Side-chain swaps in a nanobody against a minor capsid protein

The target is a minor capsid protein from Bacillaceae: MVKPIPKNLLIHTVTHEPYEEGGGWDEPESSEPVTIERVLVQPASALRRNSNADRIEAENVLFVDRANSSAFPDIKAKDTVKFDGKSHEVHKVNKQYAFGPKPHHIEVELV

The starting nanobody, numbered sequentially along its chain: EVQLVESGGGLVQAGGSLRLSCVASGISIKGRVVAWYRQPPGNERDWVATIVDNKNLYADSVKGRFTVSRDNAKNTLYLQMNSLEPEDTATYYCWDFDLDIWGQGTLVTVSS

The predicted pose of the binder on its target:
């Protein structure tokens, strides 16, 4: 059984900025940054398994939990995530499922 | 194979002190998100303390009495428990966030 990421781990806050395609024709509200409280940002080195089987090719990984994070936006590759005064590009989003059709949490690889 | 092994539990008088150890093997504990939990007899497993990044976080019931620390050279997570109370009686477990693995636990009994 996969449980929510415990709130005591979710010590960080980030801002998600959707990537705009098409030169600004989007509605402003669909492009608005979202502050996500109660997330966890970890360096990739802290997440290595005891083998080379699951190689992470990003500098950091952002964990967002459906139950315990303040928001659960649809984060996509090329989006920007701001953390600790620094902007990161979303490289890859790994959706993690439990028993339902919706992701339990996401692991967002940042470069 | 990755393993976490707790030790240092035992019987101690109320007001006493005890230090628990959690030795990791098959993985370096350095920089990892790790925690202590405890399970009182007949009860759910409760959070005690976490190391995440450079921060030590504590449950309200243990703040000021317990200290979590990590010794990278010994690949060991510690829990220093001071001013122990009978309510601290439990089996204590260490946990690794990324692998979602637990040790087998070490029993702490605090007598009045």
């Amino acid at each position: 059984m996969v449980k929510p990421i415990p709130k005591n781990l979710l010590i960080h806050t980030v801002t998600h900025e959707p990537y705009e395609e098409g030169g600004g024709w989007d509605e402003p509200e669909s492009s608005e940054p979202v502050t996500i409280e109660r997330v966890l940002v970890q360096p990739a080195s802290a997440l290595r398994r005891n083998s080379n089987a699951d190689r992470i090719e990003a500098e950091n990984v952002l964990f967002v939990d459906r139950a315990n994070s303040s928001a659960f936006p649809d984060i996509k590759a090329k989006d920007t995530v701001k953390f600790d005064g620094k902007s990161h590009e979303v490289h890859k989003v790994n959706k993690q499922y439990a028993f339902g059709p919706k992701p339990h949490h996401i692991e967002v690889e940042l470069v | 194979e990755v393993q976490l092994v707790e030790s240092g539990g035992g019987l101690v008088q109320a007001g006493g002190s005890l230090r628990l150890s959690c030795v990791a093997s098959g993985i370096s504990i350095k920089g990892r998100v790790v925690a202590w939990y405890r399970q009182p007899p007949g009860n759910e497993r409760d959070w005690v303390a976490t190391i995440v990044d450079n921060k030590n976080l504590y449950a309200d019931s243990v703040k000021g009495r317990f200290t979590v620390s990590r010794d990278n050279a010994k690949n060991t997570l510690y829990l220093q428990m001071n001013s122990l109370e009978p309510e601290d009686t439990a089996t204590y477990y260490c946990w690794d966030f990324d692998l979602d693995i637990w040790g087998q636990g070490t029993l702490v009994t605090v007598s009045s």

All structures here are computed, so read every effect on binding as a prediction rather than a measurement.

Round 1. Problem: Does swapping the binder's aspartate 53 to glutamate and phenylalanine 97 to glycine make it stick better? Solution: No, predicted binding is far worse. Asp53 hydrogen-bonds to target His12, and Phe97 rests against target Ile5, Leu9, Leu40 and Phe63. The variant has no reliable placement. Glycine probably leaves that hydrophobic patch uncovered, though either swap could contribute.

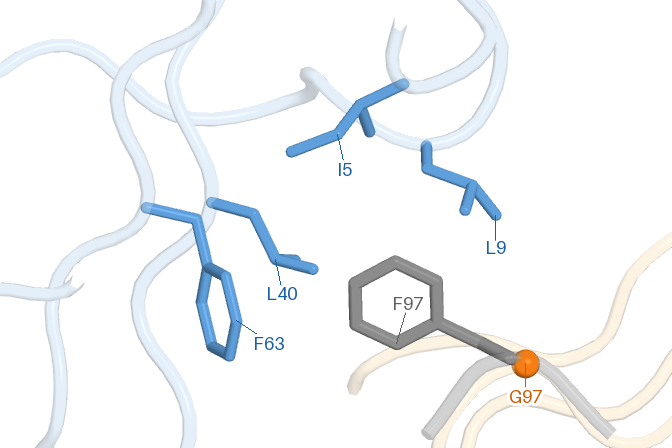
Phenylalanine 97 to glycine on the earlier pose, with the old residue gray, the new orange, and target Ile5, Leu9, Leu40 and Phe63 blue. Here and below, any dashes link polar atoms that lie close in one sampled model; only those that persist from model to model count as bonds in the text.

Round 2. Problem: Would glycine 31 to alanine, valine 33 to isoleucine, leucine 57 to tyrosine and aspartate 98 to leucine give a stronger or weaker candidate? Solution: Much weaker, the prediction says. Val33 originally touches target Leu9 and Gln42, while Asp98 forms a salt bridge with target Arg49. The new contacts are uncertain, so crowding from added bulk is only a guess.

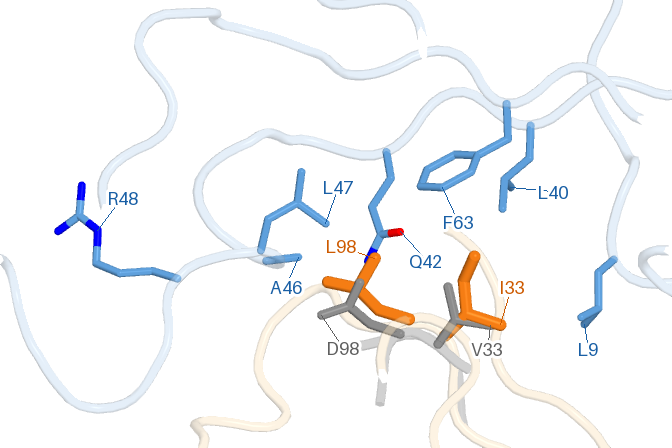
Aspartate 98 to leucine and valine 33 to isoleucine, with target Leu9, Gln42 and Leu47.

Round 3. Problem: Weaker or stronger: the binder with leucine 57 to isoleucine and tryptophan 95 to leucine? Solution: Far weaker, as modelled. Leu57 only grazes target Asn8 and Ile11, whereas Trp95 lies against target Leu9. No convincing fit emerges, and losing the broad ring seems the likelier cause.

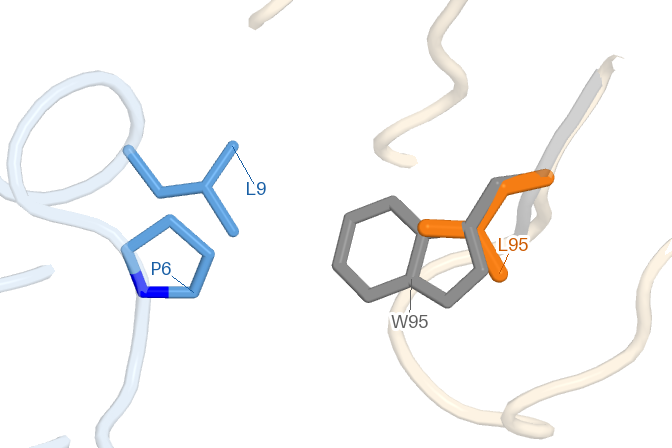
Tryptophan 95 to leucine on the earlier pose, with target Pro6 and Leu9.

Round 4. Problem: Does aspartate 53 to glutamate alone undermine what the running best does well? Solution: Yes, predicted binding falls. Asp53 touches and hydrogen-bonds to target His12, but Glu53 bonds to target Gln42 instead. The charge is unchanged, which suggests that the lost partner is what matters.

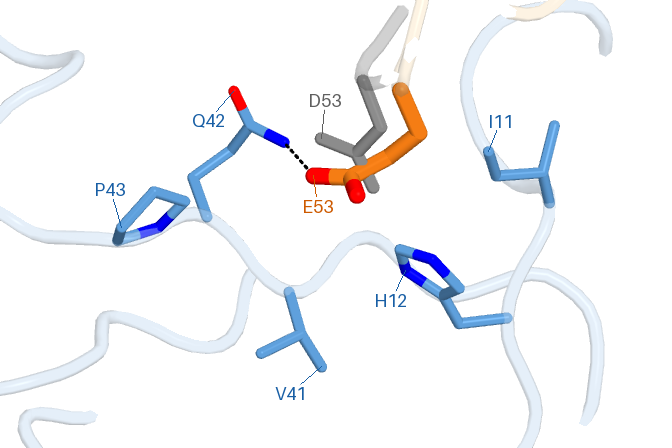
Aspartate 53 to glutamate, with target His12 and Gln42.

Round 5. Problem: Do isoleucine 27 to lysine, glycine 31 to leucine, phenylalanine 97 to aspartate and aspartate 98 to tyrosine improve the grip? Solution: No, computed binding is much worse. The variant cannot be placed with confidence. Putting a charge where Phe97 meets the target's hydrophobic patch is plausibly costly, although that swap is not isolated.

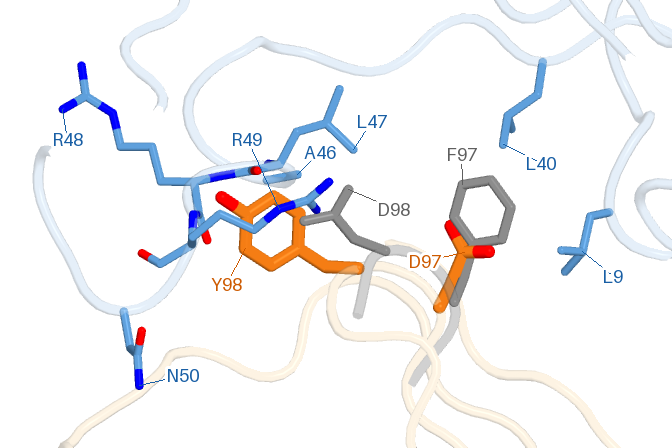
Phenylalanine 97 to aspartate and aspartate 98 to tyrosine on the earlier pose, with target Leu9, Leu40 and Leu47.

Round 6. Problem: Would the aspartate 53 to lysine variant be a stronger or weaker candidate? Solution: Far weaker, by prediction. Asp53's bond to target His12 gives way to an uncertain arrangement. Lysine is long, positive and unable to accept a hydrogen bond when charged, so it probably suits this spot poorly.

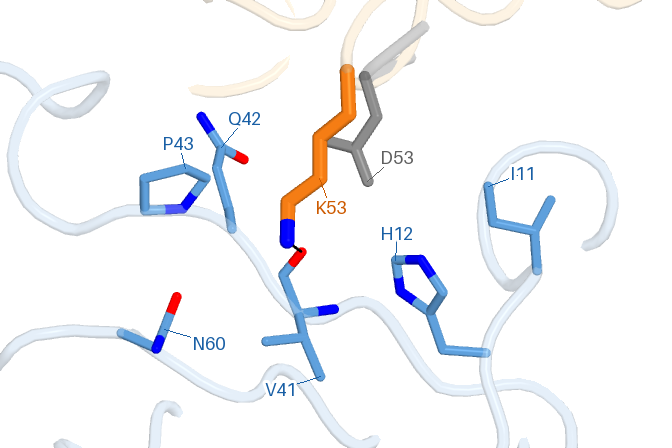
Aspartate 53 to lysine, with target Ile11, His12 and Gln42.

Round 7. Problem: Weaker or stronger: glycine 26 to valine with valine 33 to leucine? Solution: Weaker, in the model. Position 26 makes no lasting contact either way. Leu33 keeps target Leu9 but trades target Gln42 for Leu40, and binder Thr50 loses its hydrogen bond to target Asn8. The longer leucine may nudge the interface out of register.

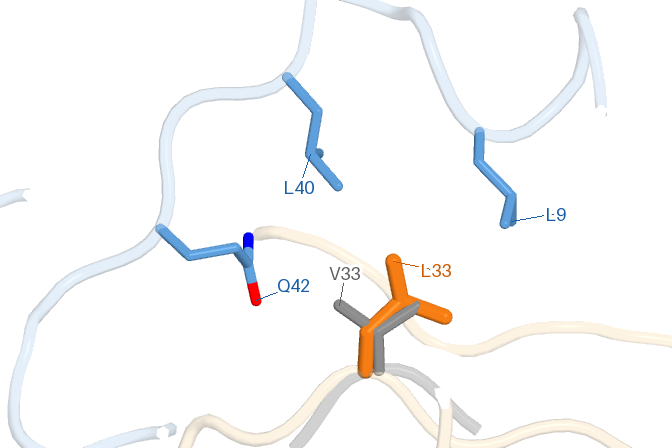
Valine 33 to leucine, with target Leu9, Leu40 and Gln42.

Round 8. Problem: Does aspartate 98 to alanine undermine the running best, still the starting design? Solution: No, it builds on it, with better predicted binding. Ala98 keeps the contact with target Leu47 and gives up the salt bridge to target Arg49. Perhaps that bridge does not repay the cost of holding a charge beside leucine. This variant becomes the running best.

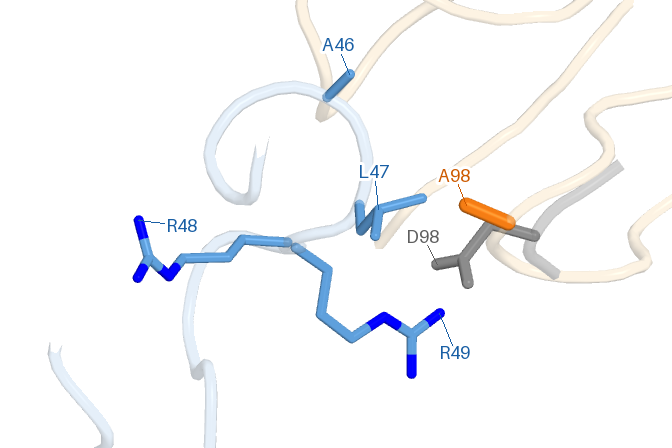
Aspartate 98 to alanine, with target Leu47 and Arg49.

Round 9. Problem: In your view, do lysine 55 to leucine and alanine 98 to tyrosine make the binder stick better? Solution: Yes, modelled binding improves. Tyr98 retains target Leu47 and reaches target Phe63, while position 55 still only brushes target Ile11. The backbones of binder Gly26 and Ser28 gain hydrogen bonds to target Asn50, and binder Thr50 lets go of target Asn8 and Leu9. The ring's wider hydrophobic coverage may help, but neither swap is tested alone. Both carry forward.

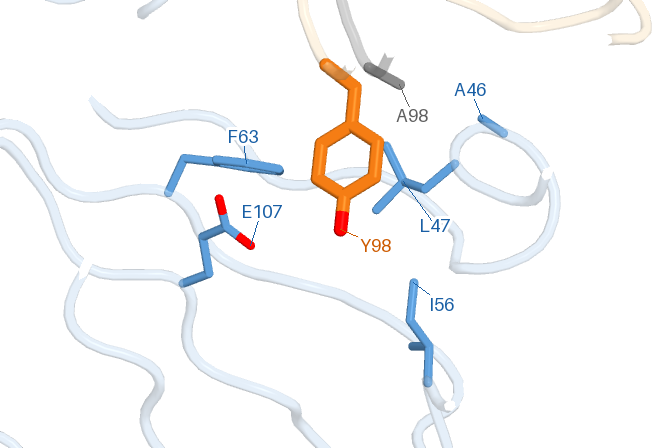
Alanine 98 to tyrosine, with target Leu47, Ile56 and Phe63.

Round 10. Problem: Would valine 33 to phenylalanine make a stronger or weaker candidate? Solution: A much weaker one is predicted. Val33 fits against target Leu9 and Gln42, whereas the Phe33 variant finds no dependable position. Together with the leucine result, this suggests limited room.

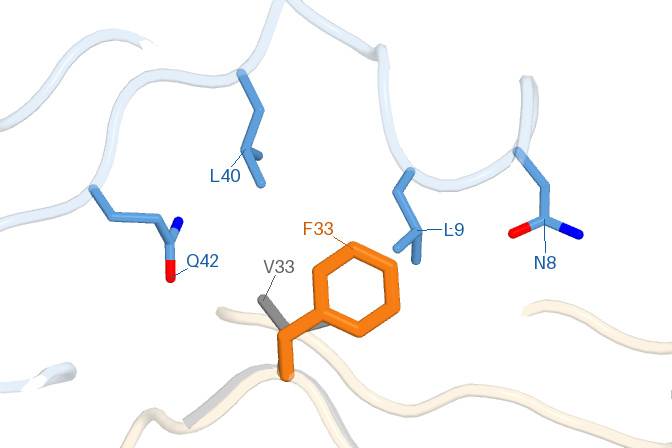
Valine 33 to phenylalanine on the earlier pose, with target Leu9, Leu40 and Gln42.

Round 11. Problem: Weaker or stronger: isoleucine 27 to serine, arginine 32 to serine, valine 52 to glutamate and aspartate 53 to asparagine? Solution: Far weaker, as computed. In the running best, Arg32 hydrogen-bonds to the target backbone at Ala46 and Arg48, and Val52 touches target Ile11. The new geometry is unresolved, but serine likely lacks arginine's reach, and glutamate brings charge to a nonpolar contact.

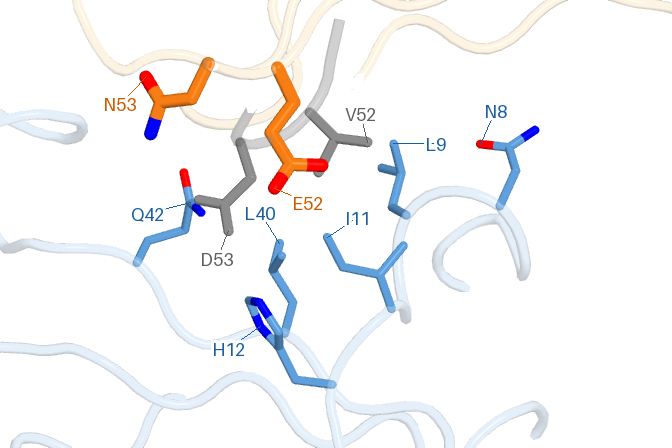
Aspartate 53 to asparagine and valine 52 to glutamate on the earlier pose, with target Ile11 and His12.

Round 12. Problem: Do serine 28 to threonine, tyrosine 98 to phenylalanine, leucine 99 to asparagine and aspartate 100 to tyrosine undermine the running best? Solution: Yes, predicted binding drops sharply. Beforehand, Tyr98 meets target Leu47 and Phe63, and Asp100 meets target Met1. With no trustworthy structure afterward, the contacts do not explain the loss.

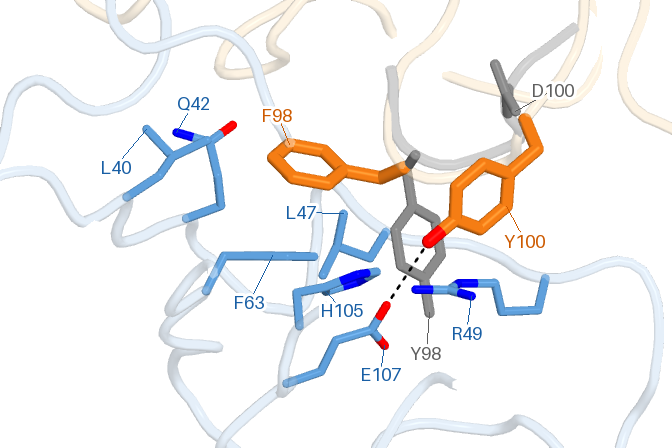
Tyrosine 98 to phenylalanine and aspartate 100 to tyrosine, with target Leu47, Arg49 and Phe63.

Round 13. Problem: Do glycine 26 to proline, isoleucine 27 to tyrosine, aspartate 53 to glycine and leucine 57 to glutamate tighten binding? Solution: No, it is expected to weaken. Pro26 keeps a backbone bond to target Asn50, position 27 moves from target Arg49 to Asn50, and Glu57 still touches target Asn8. Gly53 loses target Ile11 and His12, which may outweigh gains such as binder Leu99 meeting target Arg49.

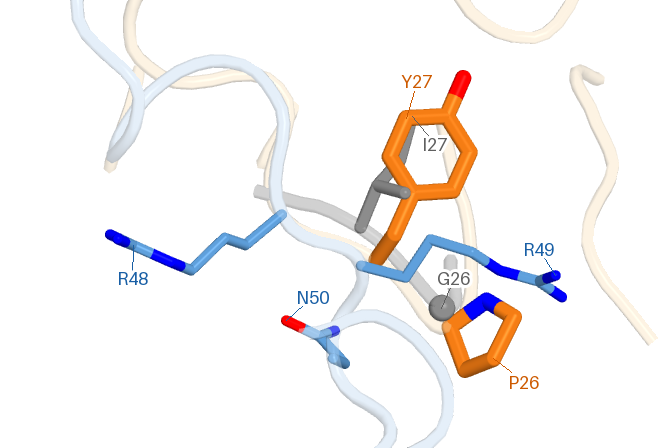
Isoleucine 27 to tyrosine and glycine 26 to proline, with target Arg49 and Asn50.

Round 14. Problem: Would isoleucine 27 to phenylalanine, glycine 31 to lysine, arginine 32 to phenylalanine and phenylalanine 97 to tyrosine yield a stronger or weaker candidate? Solution: Much weaker, the model suggests. No clear binding arrangement remains. Phe32 cannot supply arginine's side-chain hydrogen bonds, and Tyr97 would bring a hydroxyl to the hydrophobic patch; either might contribute.

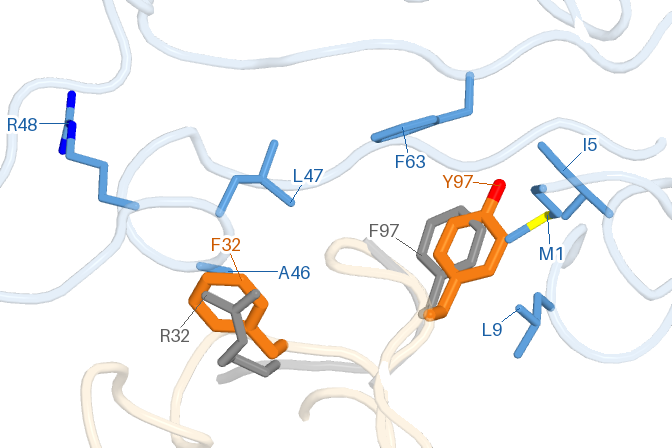
Phenylalanine 97 to tyrosine and arginine 32 to phenylalanine on the earlier pose, with target Leu9, Ala46 and Phe63.

Round 15. Problem: Weaker or stronger: phenylalanine 97 to isoleucine with aspartate 100 to proline? Solution: Far weaker, by prediction. Both original residues touch target Met1, and the variant's contacts are uncertain. Isoleucine may not cover the patch as Phe97's flat ring does, or proline may distort the loop.

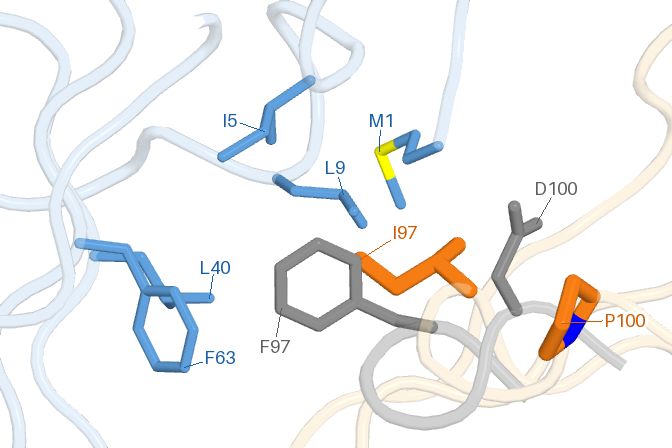
Phenylalanine 97 to isoleucine and aspartate 100 to proline on the earlier pose, with target Met1, Leu9 and Phe63.

Round 16. Problem: Do serine 28 to threonine, valine 52 to isoleucine, aspartate 53 to glutamate and leucine 55 to methionine undermine the running best? Solution: No, predicted binding improves, and all are kept. Thr28 adds a side-chain hydrogen bond to target Asn50, Ile52 reaches target Leu9 as well as Ile11, and Met55 settles against target Ile11. Binder Tyr98 gains target Ile56, while binder Trp47 leaves target Asn8. Unlike in round 4, Glu53 holds the bond to target His12, so its effect appears to depend on its neighbours. No single swap can take the credit.

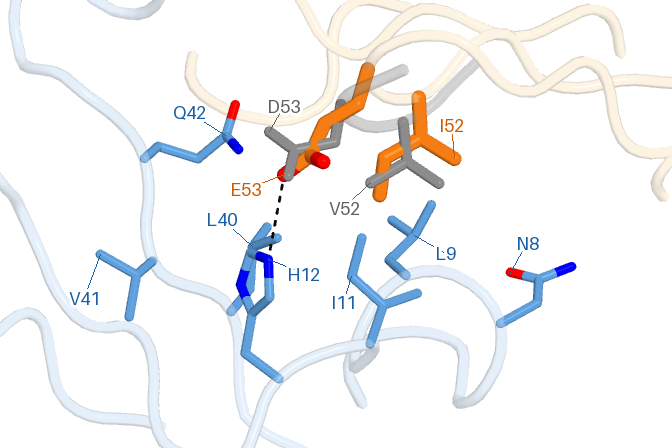
Valine 52 to isoleucine and aspartate 53 to glutamate, with target Leu9, Ile11 and His12.

The overall best carries Thr28, Ile52, Glu53, Met55 and Tyr98 and is predicted to bind far better than the start: EVQLVESGGGLVQAGGSLRLSCVASGITIKGRVVAWYRQPPGNERDWVATIIENMNLYADSVKGRFTVSRDNAKNTLYLQMNSLEPEDTATYYCWDFYLDIWGQGTLVTVSS

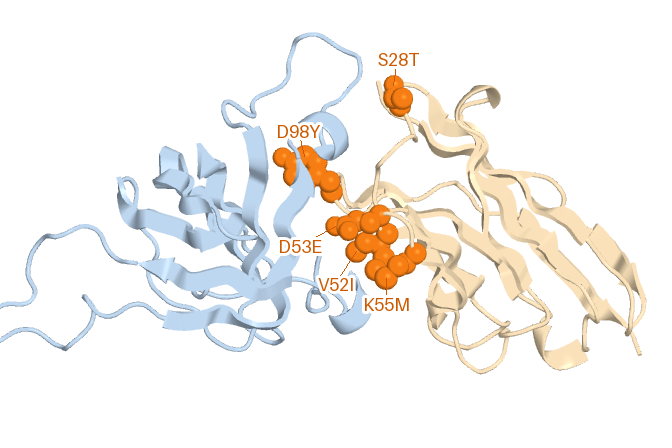
The final complex, with the target pale blue, the binder pale orange and the changed side chains as orange spheres.

What does this target want? The predictions favor aromatic side chains in the binder's CDR3 loop: Trp95 and Phe97 on the hydrophobic surface around target Leu9, and Tyr98 against target Leu47, Ile56 and Phe63. They also favor a compact Val33, nonpolar residues at binder positions 52 and 55 beside target Ile11, and an acidic residue at 53 that keeps its bond to target His12. In CDR1, Arg32 holds the target backbone from Ala46 to Arg48, while Gly26 and Thr28 bond to target Asn50.

On the binder, the predictions argue against bulk at 33, lysine at 53 and aspartate at 98, despite its salt bridge. Replacing Arg32, Trp95 or Phe97 also looks risky, although each is changed only alongside other swaps.